# Side-chain substitutions in a minibinder against a Brochothrix OsmC family peroxiredoxin

An exposed β-strand presents a mixed chemical problem: its backbone offers hydrogen bonds of strict geometry, while the side chains around it differ in their tolerance of burial. At this site on an OsmC family peroxiredoxin from Brochothrix, a strand rich in acidic and branched hydrophobic residues runs beside a largely polar helix. An 89-residue minibinder must accommodate both.

Target sequence: MIELLPGKDGLEIALPEGKMVLKRDLGYSPVELTVVAVSACATYVLESILDKQHVTYEILKTTMTYERNEEKRANPIKSIDIIFEIRADESAHAKIQKATRLIAGNCPVIQTLDEDVEVIEEIVFVD

Starting binder sequence: MSRLERLLRRHGYRPVTEAELDAELPVAAPGEERRYAALSRSGRYRATLVLVKRNPDGSLREHVANFRGGKRTDEEAEAAYERVLRRFR

This is the structural model for those sequences.
């Protein structure tokens, strides 16, 4: 069971150590958390695929940005960009590139999103 | 040629198939950039873009972007592509 509790500055979710206020700039807003959940799921799916293929890689960082649809009253998310910075030998780049095309079909969080929401998975290979 | 294809060609992306992307593409020589786009027929505005930059010192930078596509206007789709293209020039 997951609980949200009222707090001084907004809703809070308990963590094993401490808590997070679910408001922009104090913690993460509901929209920001949605983007984080999509991006974390995508990262875990990519790792699962690469691990099963015995690829040697290191994901250094996952960066995410998003846009909201200003044309709709609720301003829903209209696009999420997920950017993986990956260190891997050049010989592995083709396998990793192919694996990224499998993320969306294997990611339950992405599959839950409305089809109108763009999701872009990007890889930047670094030395 | 579609609007997306014209946009991608203006940014130097050469059309390829997904099978060609799955195979090893030609390696960029030092100081060279190569740009490839695989447009999917299974979804409107669904595509994979690959940019390979080989710096003069031989170090490699490679950028891959996968667009899920979907129900978007041409303007919305093009804006998403332009945003990605600006990130790695």
């Amino acid at each position: 069971m997951i609980e949200l509790l009222p707090g001084k500055d907004g809703l809070e979710i308990a963590l094993p150590e401490g808590k997070m206020v679910l408001k922009r700039d104090l913690g993460y807003s509901p929209v920001e958390l949605t983007v984080v959940a999509v991006s974390a799921c995508a990262t875990y799916v990519l790792e699962s695929i690469l691990d099963k293929q015995h690829v040697t890689y290191e994901i250094l960082k996952t960066t995410m940005t998003y846009e909201r649809n200003e044309e709709k009253r609720a301003n829903p998310i209209k696009s999420i960009d997920i950017i993986f910075e990956i260190r891997a030998d050049e010989s592995a780049h083709a396998k990793i590139q192919k694996a990224t095309r499998l993320i969306a079909g294997n990611c339950p969080v992405i599959q839950t999103l409305d089809e109108d929401v763009e999701v872009i998975e990007e890889i930047v290979f670094v030395d | 040629m579609s609007r997306l294809e014209r946009l991608l060609r203006r940014h130097g992306y050469r059309p390829v198939t997904e099978a060609e992307l799955d195979a090893e593409l030609p390696v960029a020589a030092p100081g060279e950039e190569r740009r490839y786009a695989a447009l999917s027929r299974s979804g409107r505005y669904r595509a994979t873009l690959v940019l390979v930059k080989r710096n003069p010192d031989g170090s490699l930078r490679e950028h891959v972007a996968n667009f899920r596509g979907g129900k978007r206007t041409d303007e919305e789709a093009e804006a998403a592509y332009e945003r990605v293209l600006r990130r790695f020039r």

All structures and outcomes here are computed predictions, not laboratory measurements. Each candidate is compared with the parent sequence, the best design at that point. Residues belong to the binder unless assigned to the target.

## Asn66Glu

Asn66, in strand 3, hydrogen-bonds to target Thr100, rests against target Arg101 and pairs with the backbone of target Glu121. Given Asn66Glu, the candidate is expected to fall short of the parent sequence in binding. Glu66 only grazes these residues, possibly because its charge is repelled by target Glu121.

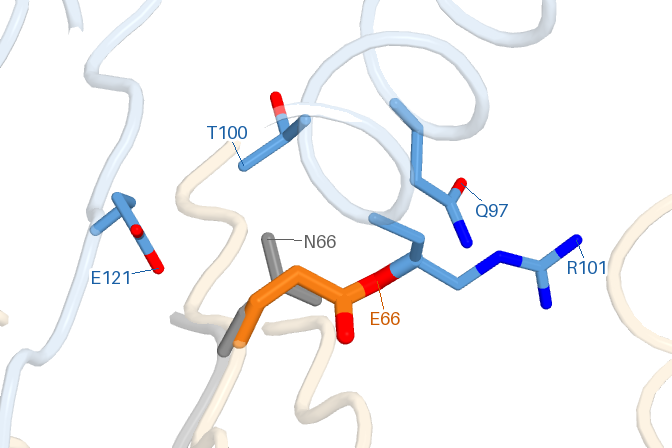
Asn66Glu near target Thr100, Arg101 and Glu121, with the old side chain gray, the new one orange and target residues blue. Here and below, any dashes link polar atoms that lie close in one sampled model; the text counts only contacts that most of the models share.

## Phe67Lys

Phe67, also in strand 3, lies against target Glu118 and Ile120. With Phe67Lys applied, predicted binding is greatly reduced. The binder can no longer be placed reliably, suggesting that a flexible cation cannot replace the ring over target Ile120, even with an acid nearby.

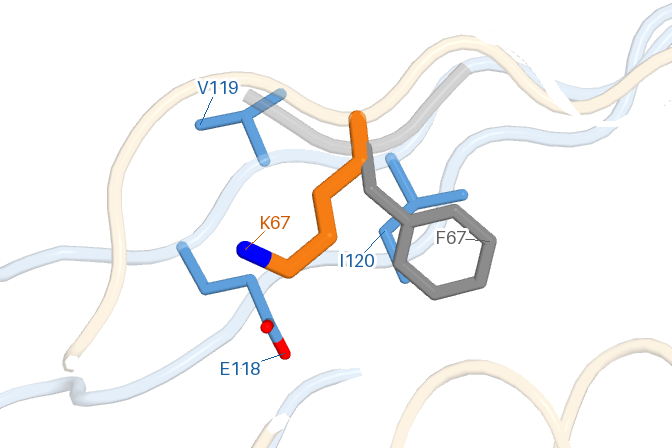
Phe67Lys beside target Glu118, Val119 and Ile120.

## Arg54Leu

Arg54, in strand 2, forms a salt bridge with target Glu90. The effect of Arg54Leu is to lower predicted affinity. Leucine makes no lasting target contact, and Asp22 loses its bridge to target Arg101. These losses apparently outweigh gains that include a bridge from Glu18 to the same arginine.

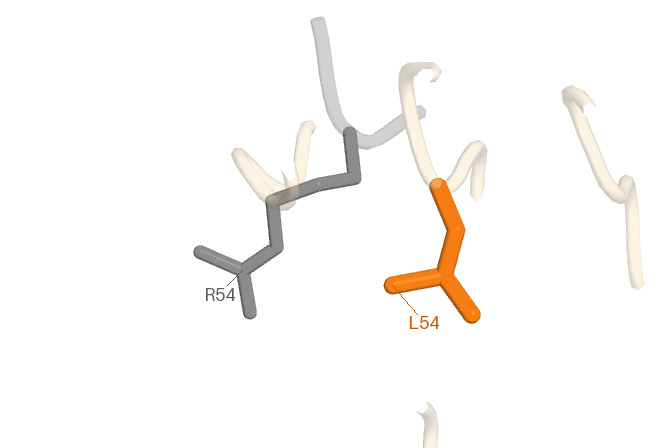
Arg54Leu, with the old binder superimposed on the new pose and no target residue near enough to draw.

## Arg54Gln and Arg68Gly

Arg54 bridges to target Glu90, while Arg68, in strand 3, hydrogen-bonds to the target backbone at Ile110, Asp114, Val117 and Val119. In the modelled complex, Arg54Gln with Arg68Gly is a strongly affinity-reducing change. No dependable arrangement emerges. Glycine may loosen the strand, but neither substitution can be blamed alone.

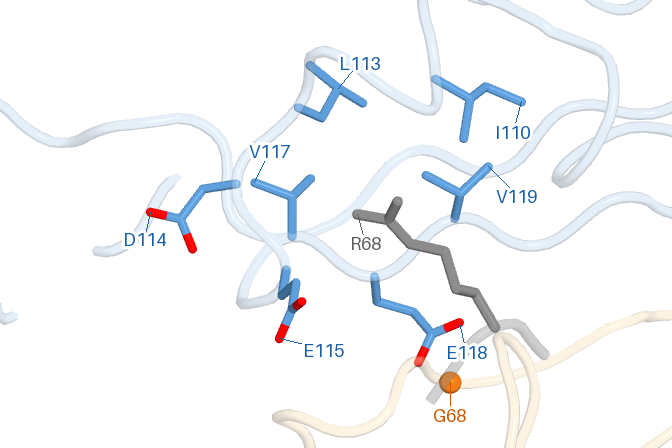
Arg68Gly, superimposed on the earlier design's pose, near target Ile110, Asp114, Val117 and Val119.

## Glu62Lys

Glu62, in strand 3, hydrogen-bonds to target His93 and pairs with the backbone of target Phe125, lying against both. Glu62Lys can be called a predicted gain in binding. Lysine preserves the packing and pairing but hydrogen-bonds to target Gln97 instead. A positive charge plausibly suits the neighbourhood of target Glu90. The substitution enters the parent sequence.

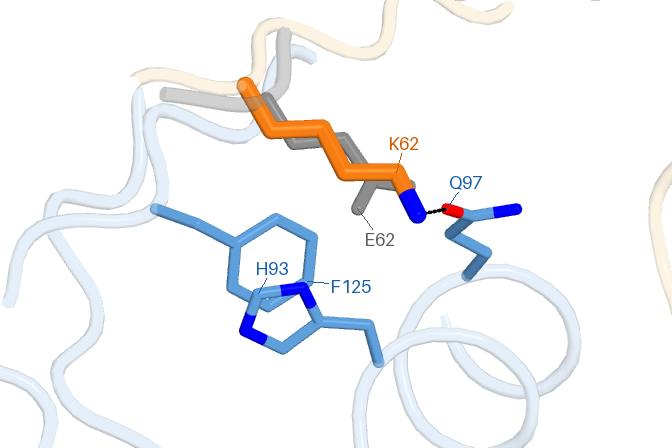
Glu62Lys beside target His93, Gln97 and Phe125.

## Leu25Phe

Leu25 occupies a loop and has no stable target contact. The Leu25Phe candidate's computed binding falls far below that of the parent sequence. Its placement on the target is uncertain, so contacts cannot explain the loss.

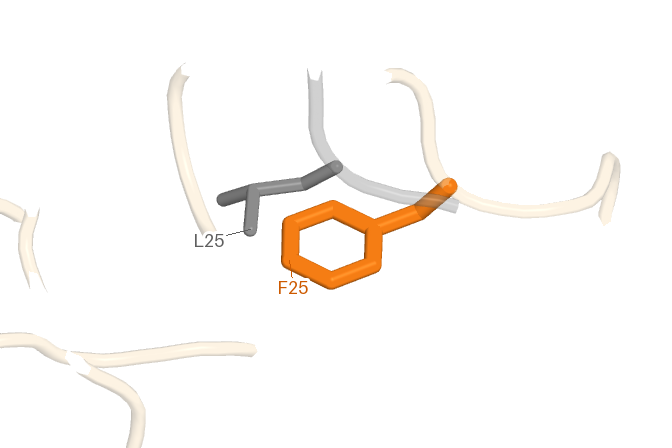
Leu25Phe, superimposed on the earlier design's pose, with no target residue near enough to draw.

## Val50Leu

Val50, in strand 2, just reaches target Gln97. Given Val50Leu, the candidate is expected to bind less well than the parent sequence. Leucine meets that glutamine more fully, but the bridges from Asp22 to target Arg101 and from Arg54 to target Glu90 disappear. The added bulk may shift the binder.

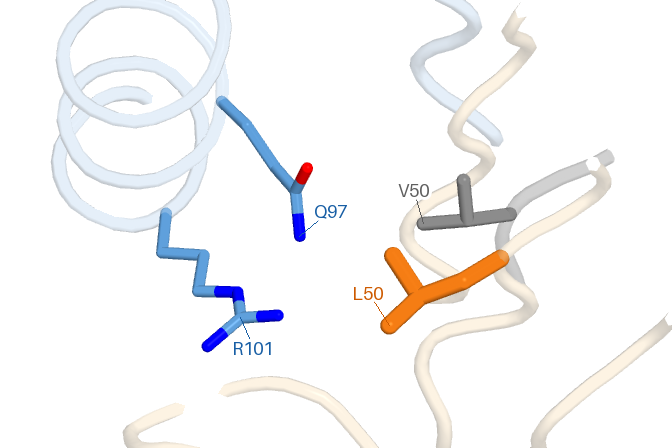
Val50Leu near target Gln97 and Arg101.

## Val84Met

Val84, in helix 3, sits against target Ile120 and Glu122. With Val84Met applied, modelled binding is reduced. Methionine retains only the isoleucine contact, suggesting that a compact, branched side chain fits this space better.

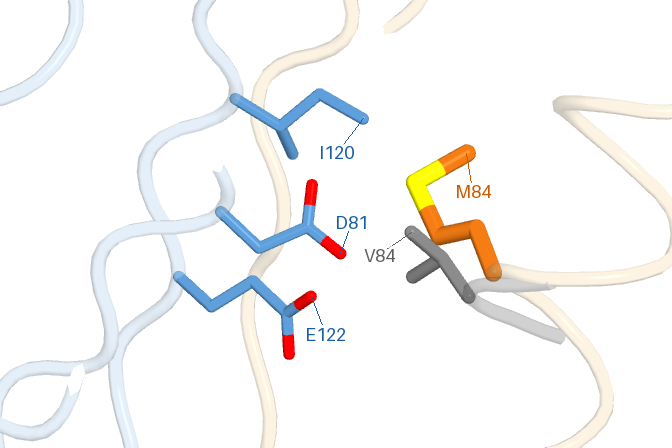
Val84Met near target Asp81, Ile120 and Glu122.

## Arg68Ile

In the current parent sequence, Arg68 hydrogen-bonds with target Val117 and Glu118 and leans on target Val119. Arg68Ile raises predicted affinity. Isoleucine nestles among target Ala104, Val119 and Glu121 and pairs with the backbone of that valine. Asn66 gains a hydrogen bond to target Glu121, and Gly70 a backbone bond to target Glu115. A β-branched hydrophobic residue probably suits both the strand and this partly nonpolar patch. The substitution is carried forward.

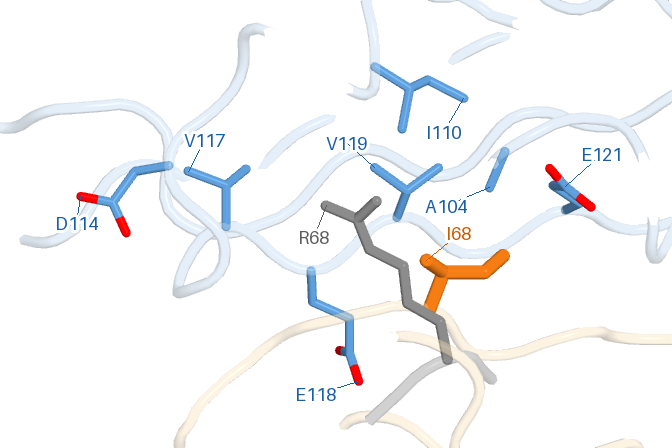
Arg68Ile among target Ala104, Val117, Glu118, Val119 and Glu121.

## Glu18Asp

Glu18, in helix 2, makes marginal contact with target Arg101. In the modelled complex, Glu18Asp is roughly affinity-neutral. Aspartate forms a salt bridge with that arginine, but the cost of shedding water may cancel the benefit. The parent sequence stands.

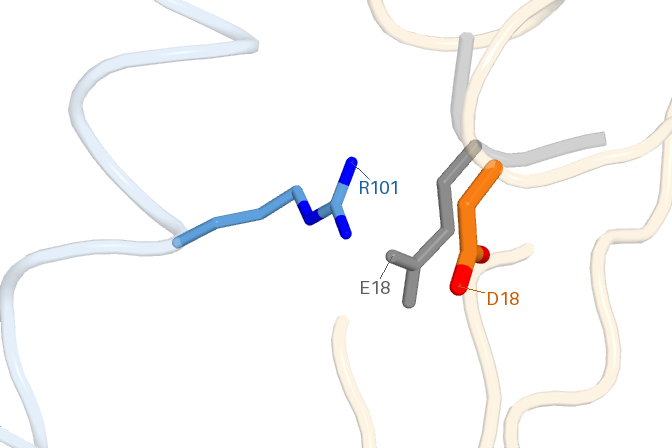
Glu18Asp beside target Arg101.

## Gly69Lys

Gly69, in the loop after strand 3, brushes target Glu115, Val117 and Glu118. Gly69Lys amounts to a predicted loss in binding. Lysine reaches target Leu113 and pairs with the backbone of target Val119, yet the recently gained bonds of Asn66 and Gly70 vanish. The loop may need a conformation that glycine adopts more readily.

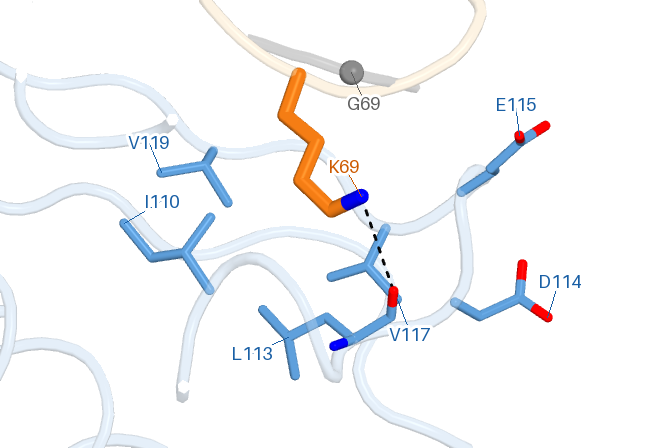
Gly69Lys near target Leu113, Glu115, Val117 and Val119.

## Arg41Ser

Arg41 lies in a loop without persistent target contact. The Arg41Ser candidate's predicted binding roughly parallels that of the parent sequence. Serine likewise stays off the target, which probably explains the indifference, although Arg44 and Arg46 gain salt bridges. The substitution is not retained.

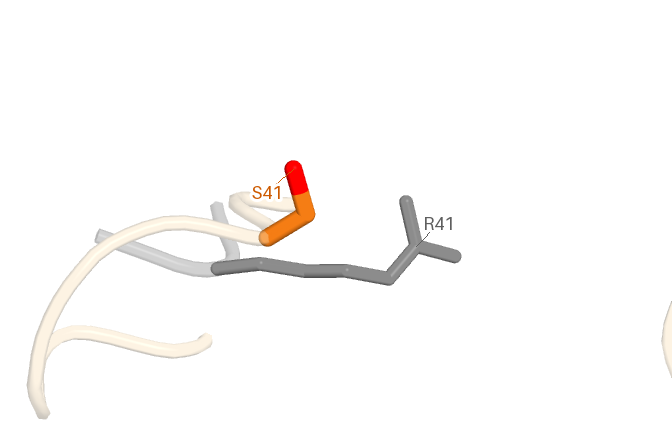
Arg41Ser, with no target residue near enough to draw.

## Leu25Phe and Tyr36Gln

Neither Leu25 in its loop nor Tyr36 in strand 1 consistently touches the target. Given Leu25Phe and Tyr36Gln, the candidate is expected to surpass the parent sequence in binding. Phe25 settles against target His93, Ala94, Gln97 and Phe125, while Gln36 remains outside the interface. Lys62 takes over from Arg54 in bridging to target Glu90.

Burial of the ring plausibly helps, yet Leu25Phe alone fared badly. Removing Tyr36 may give the ring room, but the parent sequence has also acquired Ile68 since then, so the cause is not isolated. Both substitutions are carried forward.

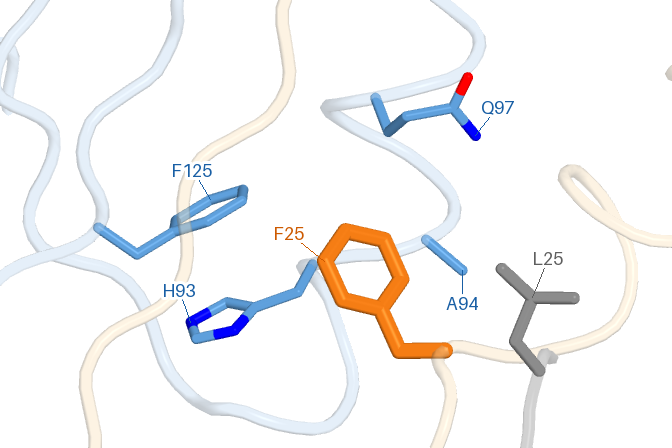
Leu25Phe beside target His93, Ala94, Gln97 and Phe125.

## Phe67His

Phe67 now rests on target Ile120. With Phe67His applied, predicted binding is sharply reduced. Histidine keeps that contact and hydrogen-bonds to target Glu118, but Asn66 loses a hydrogen bond to target Glu121. Together with the lysine result, this suggests that position 67 needs hydrophobic bulk more than a polar partner for the nearby acid.

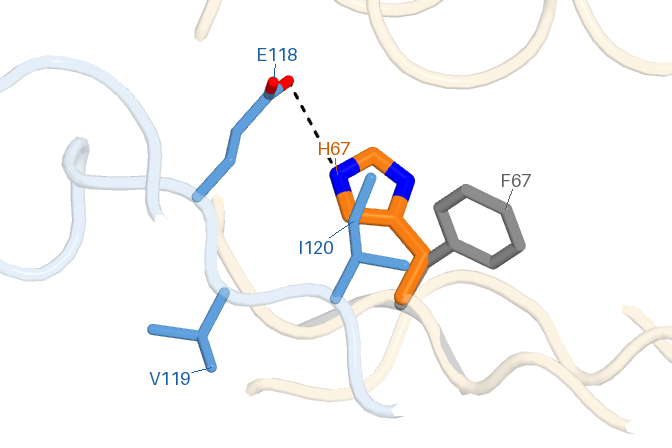
Phe67His beside target Glu118, Val119 and Ile120.

## Gly69Ala

Gly69 still only skims target Glu115, Val117 and Glu118. Gly69Ala lowers computed affinity by a large margin. Alanine adds no substantial contact, Arg44 leaves target Gln111, and Asn66 again loses a hydrogen bond to target Glu121. Since both a methyl group and lysine are disfavored, backbone geometry is the likely constraint.

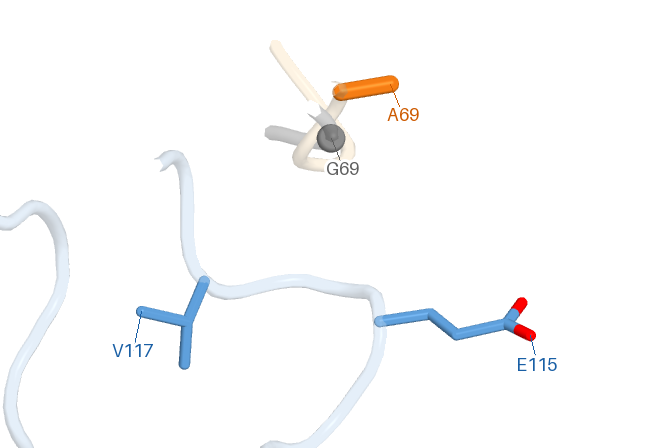
Gly69Ala near target Glu115 and Val117.

## His63Leu

His63, in strand 3, hydrogen-bonds to target Glu122 and touches target Val124. In the modelled complex, His63Leu is an affinity-reducing change. Leucine lies against the glutamate, and Ala65 loses its contact there. Covering a carboxylate without offering a hydrogen bond is probably costly.

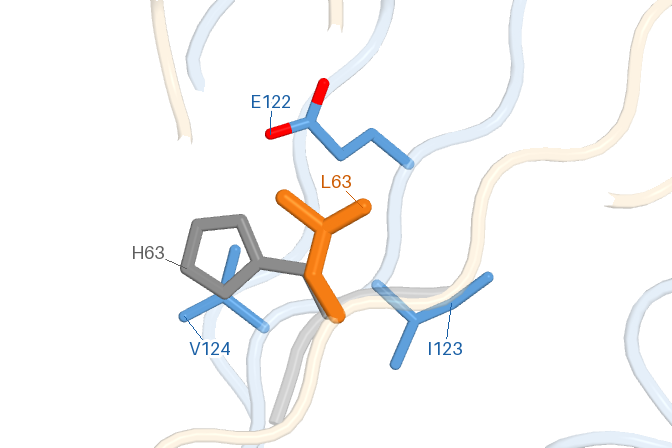
His63Leu beside target Glu122, Ile123 and Val124.

## Leu21Phe

Leu21, in helix 2, makes glancing contact with target Gln97. Leu21Phe must be counted a large predicted loss in binding. The new ring presses against that glutamine, while binder Phe25 loses target Phe125 and Arg83 loses its bridge to target Glu118. Crowding between the two binder rings is one possible cause.

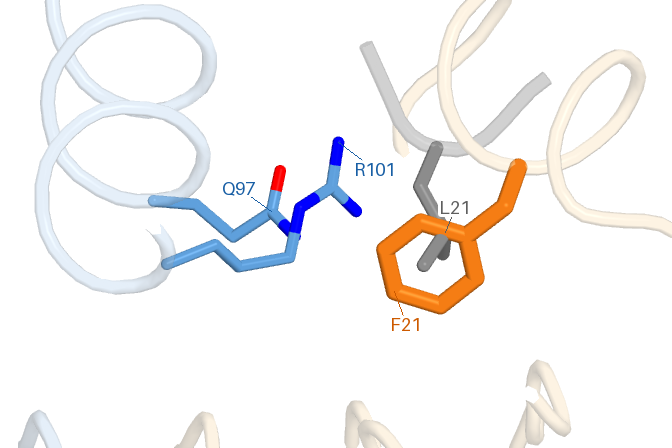
Leu21Phe near target Gln97 and Arg101.

## Glu62Lys, Arg68Ile, Leu25Phe and Tyr36Gln together

The best design carries these four substitutions. Its interface is modelled with confidence, and it is predicted to bind far better than the starting design.

Final binder sequence: MSRLERLLRRHGYRPVTEAELDAEFPVAAPGEERRQAALSRSGRYRATLVLVKRNPDGSLRKHVANFIGGKRTDEEAEAAYERVLRRFR

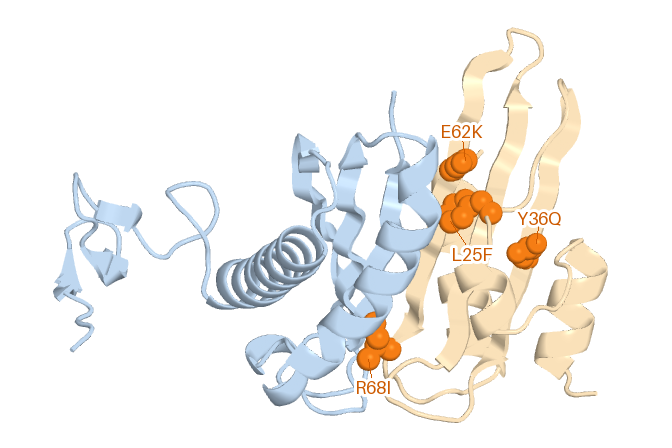
The final complex, with the target pale blue, the binder pale orange and side chains that differ from the start as orange spheres.

The predictions favor a binder whose strand 3 pairs, through positions 62, 64, 66 and 68, with the backbone of target Phe125, Ile123, Glu121 and Val119. Among the side chains tried, they prefer cationic lysine at 62, hydrogen-bonding histidine at 63, neutral asparagine at 66, hydrophobic phenylalanine at 67 and branched isoleucine at 68, followed by glycine at 69.

Around this strand, they favor compact valine at 84 and, in the presence of Gln36 and Ile68, phenylalanine at 25 against the target helix. Salt bridges flank the modelled interface, joining Asp22 to target Arg101, and Arg83 and Arg87 to the acidic patch around target Asp81. The predictions argue against an acid at 66, polar replacements at 67, a side chain at 69, leucine at 54 or 63, and extra bulk at 21, 50 or 84. A new local contact appears to be worth little when it displaces established ones elsewhere.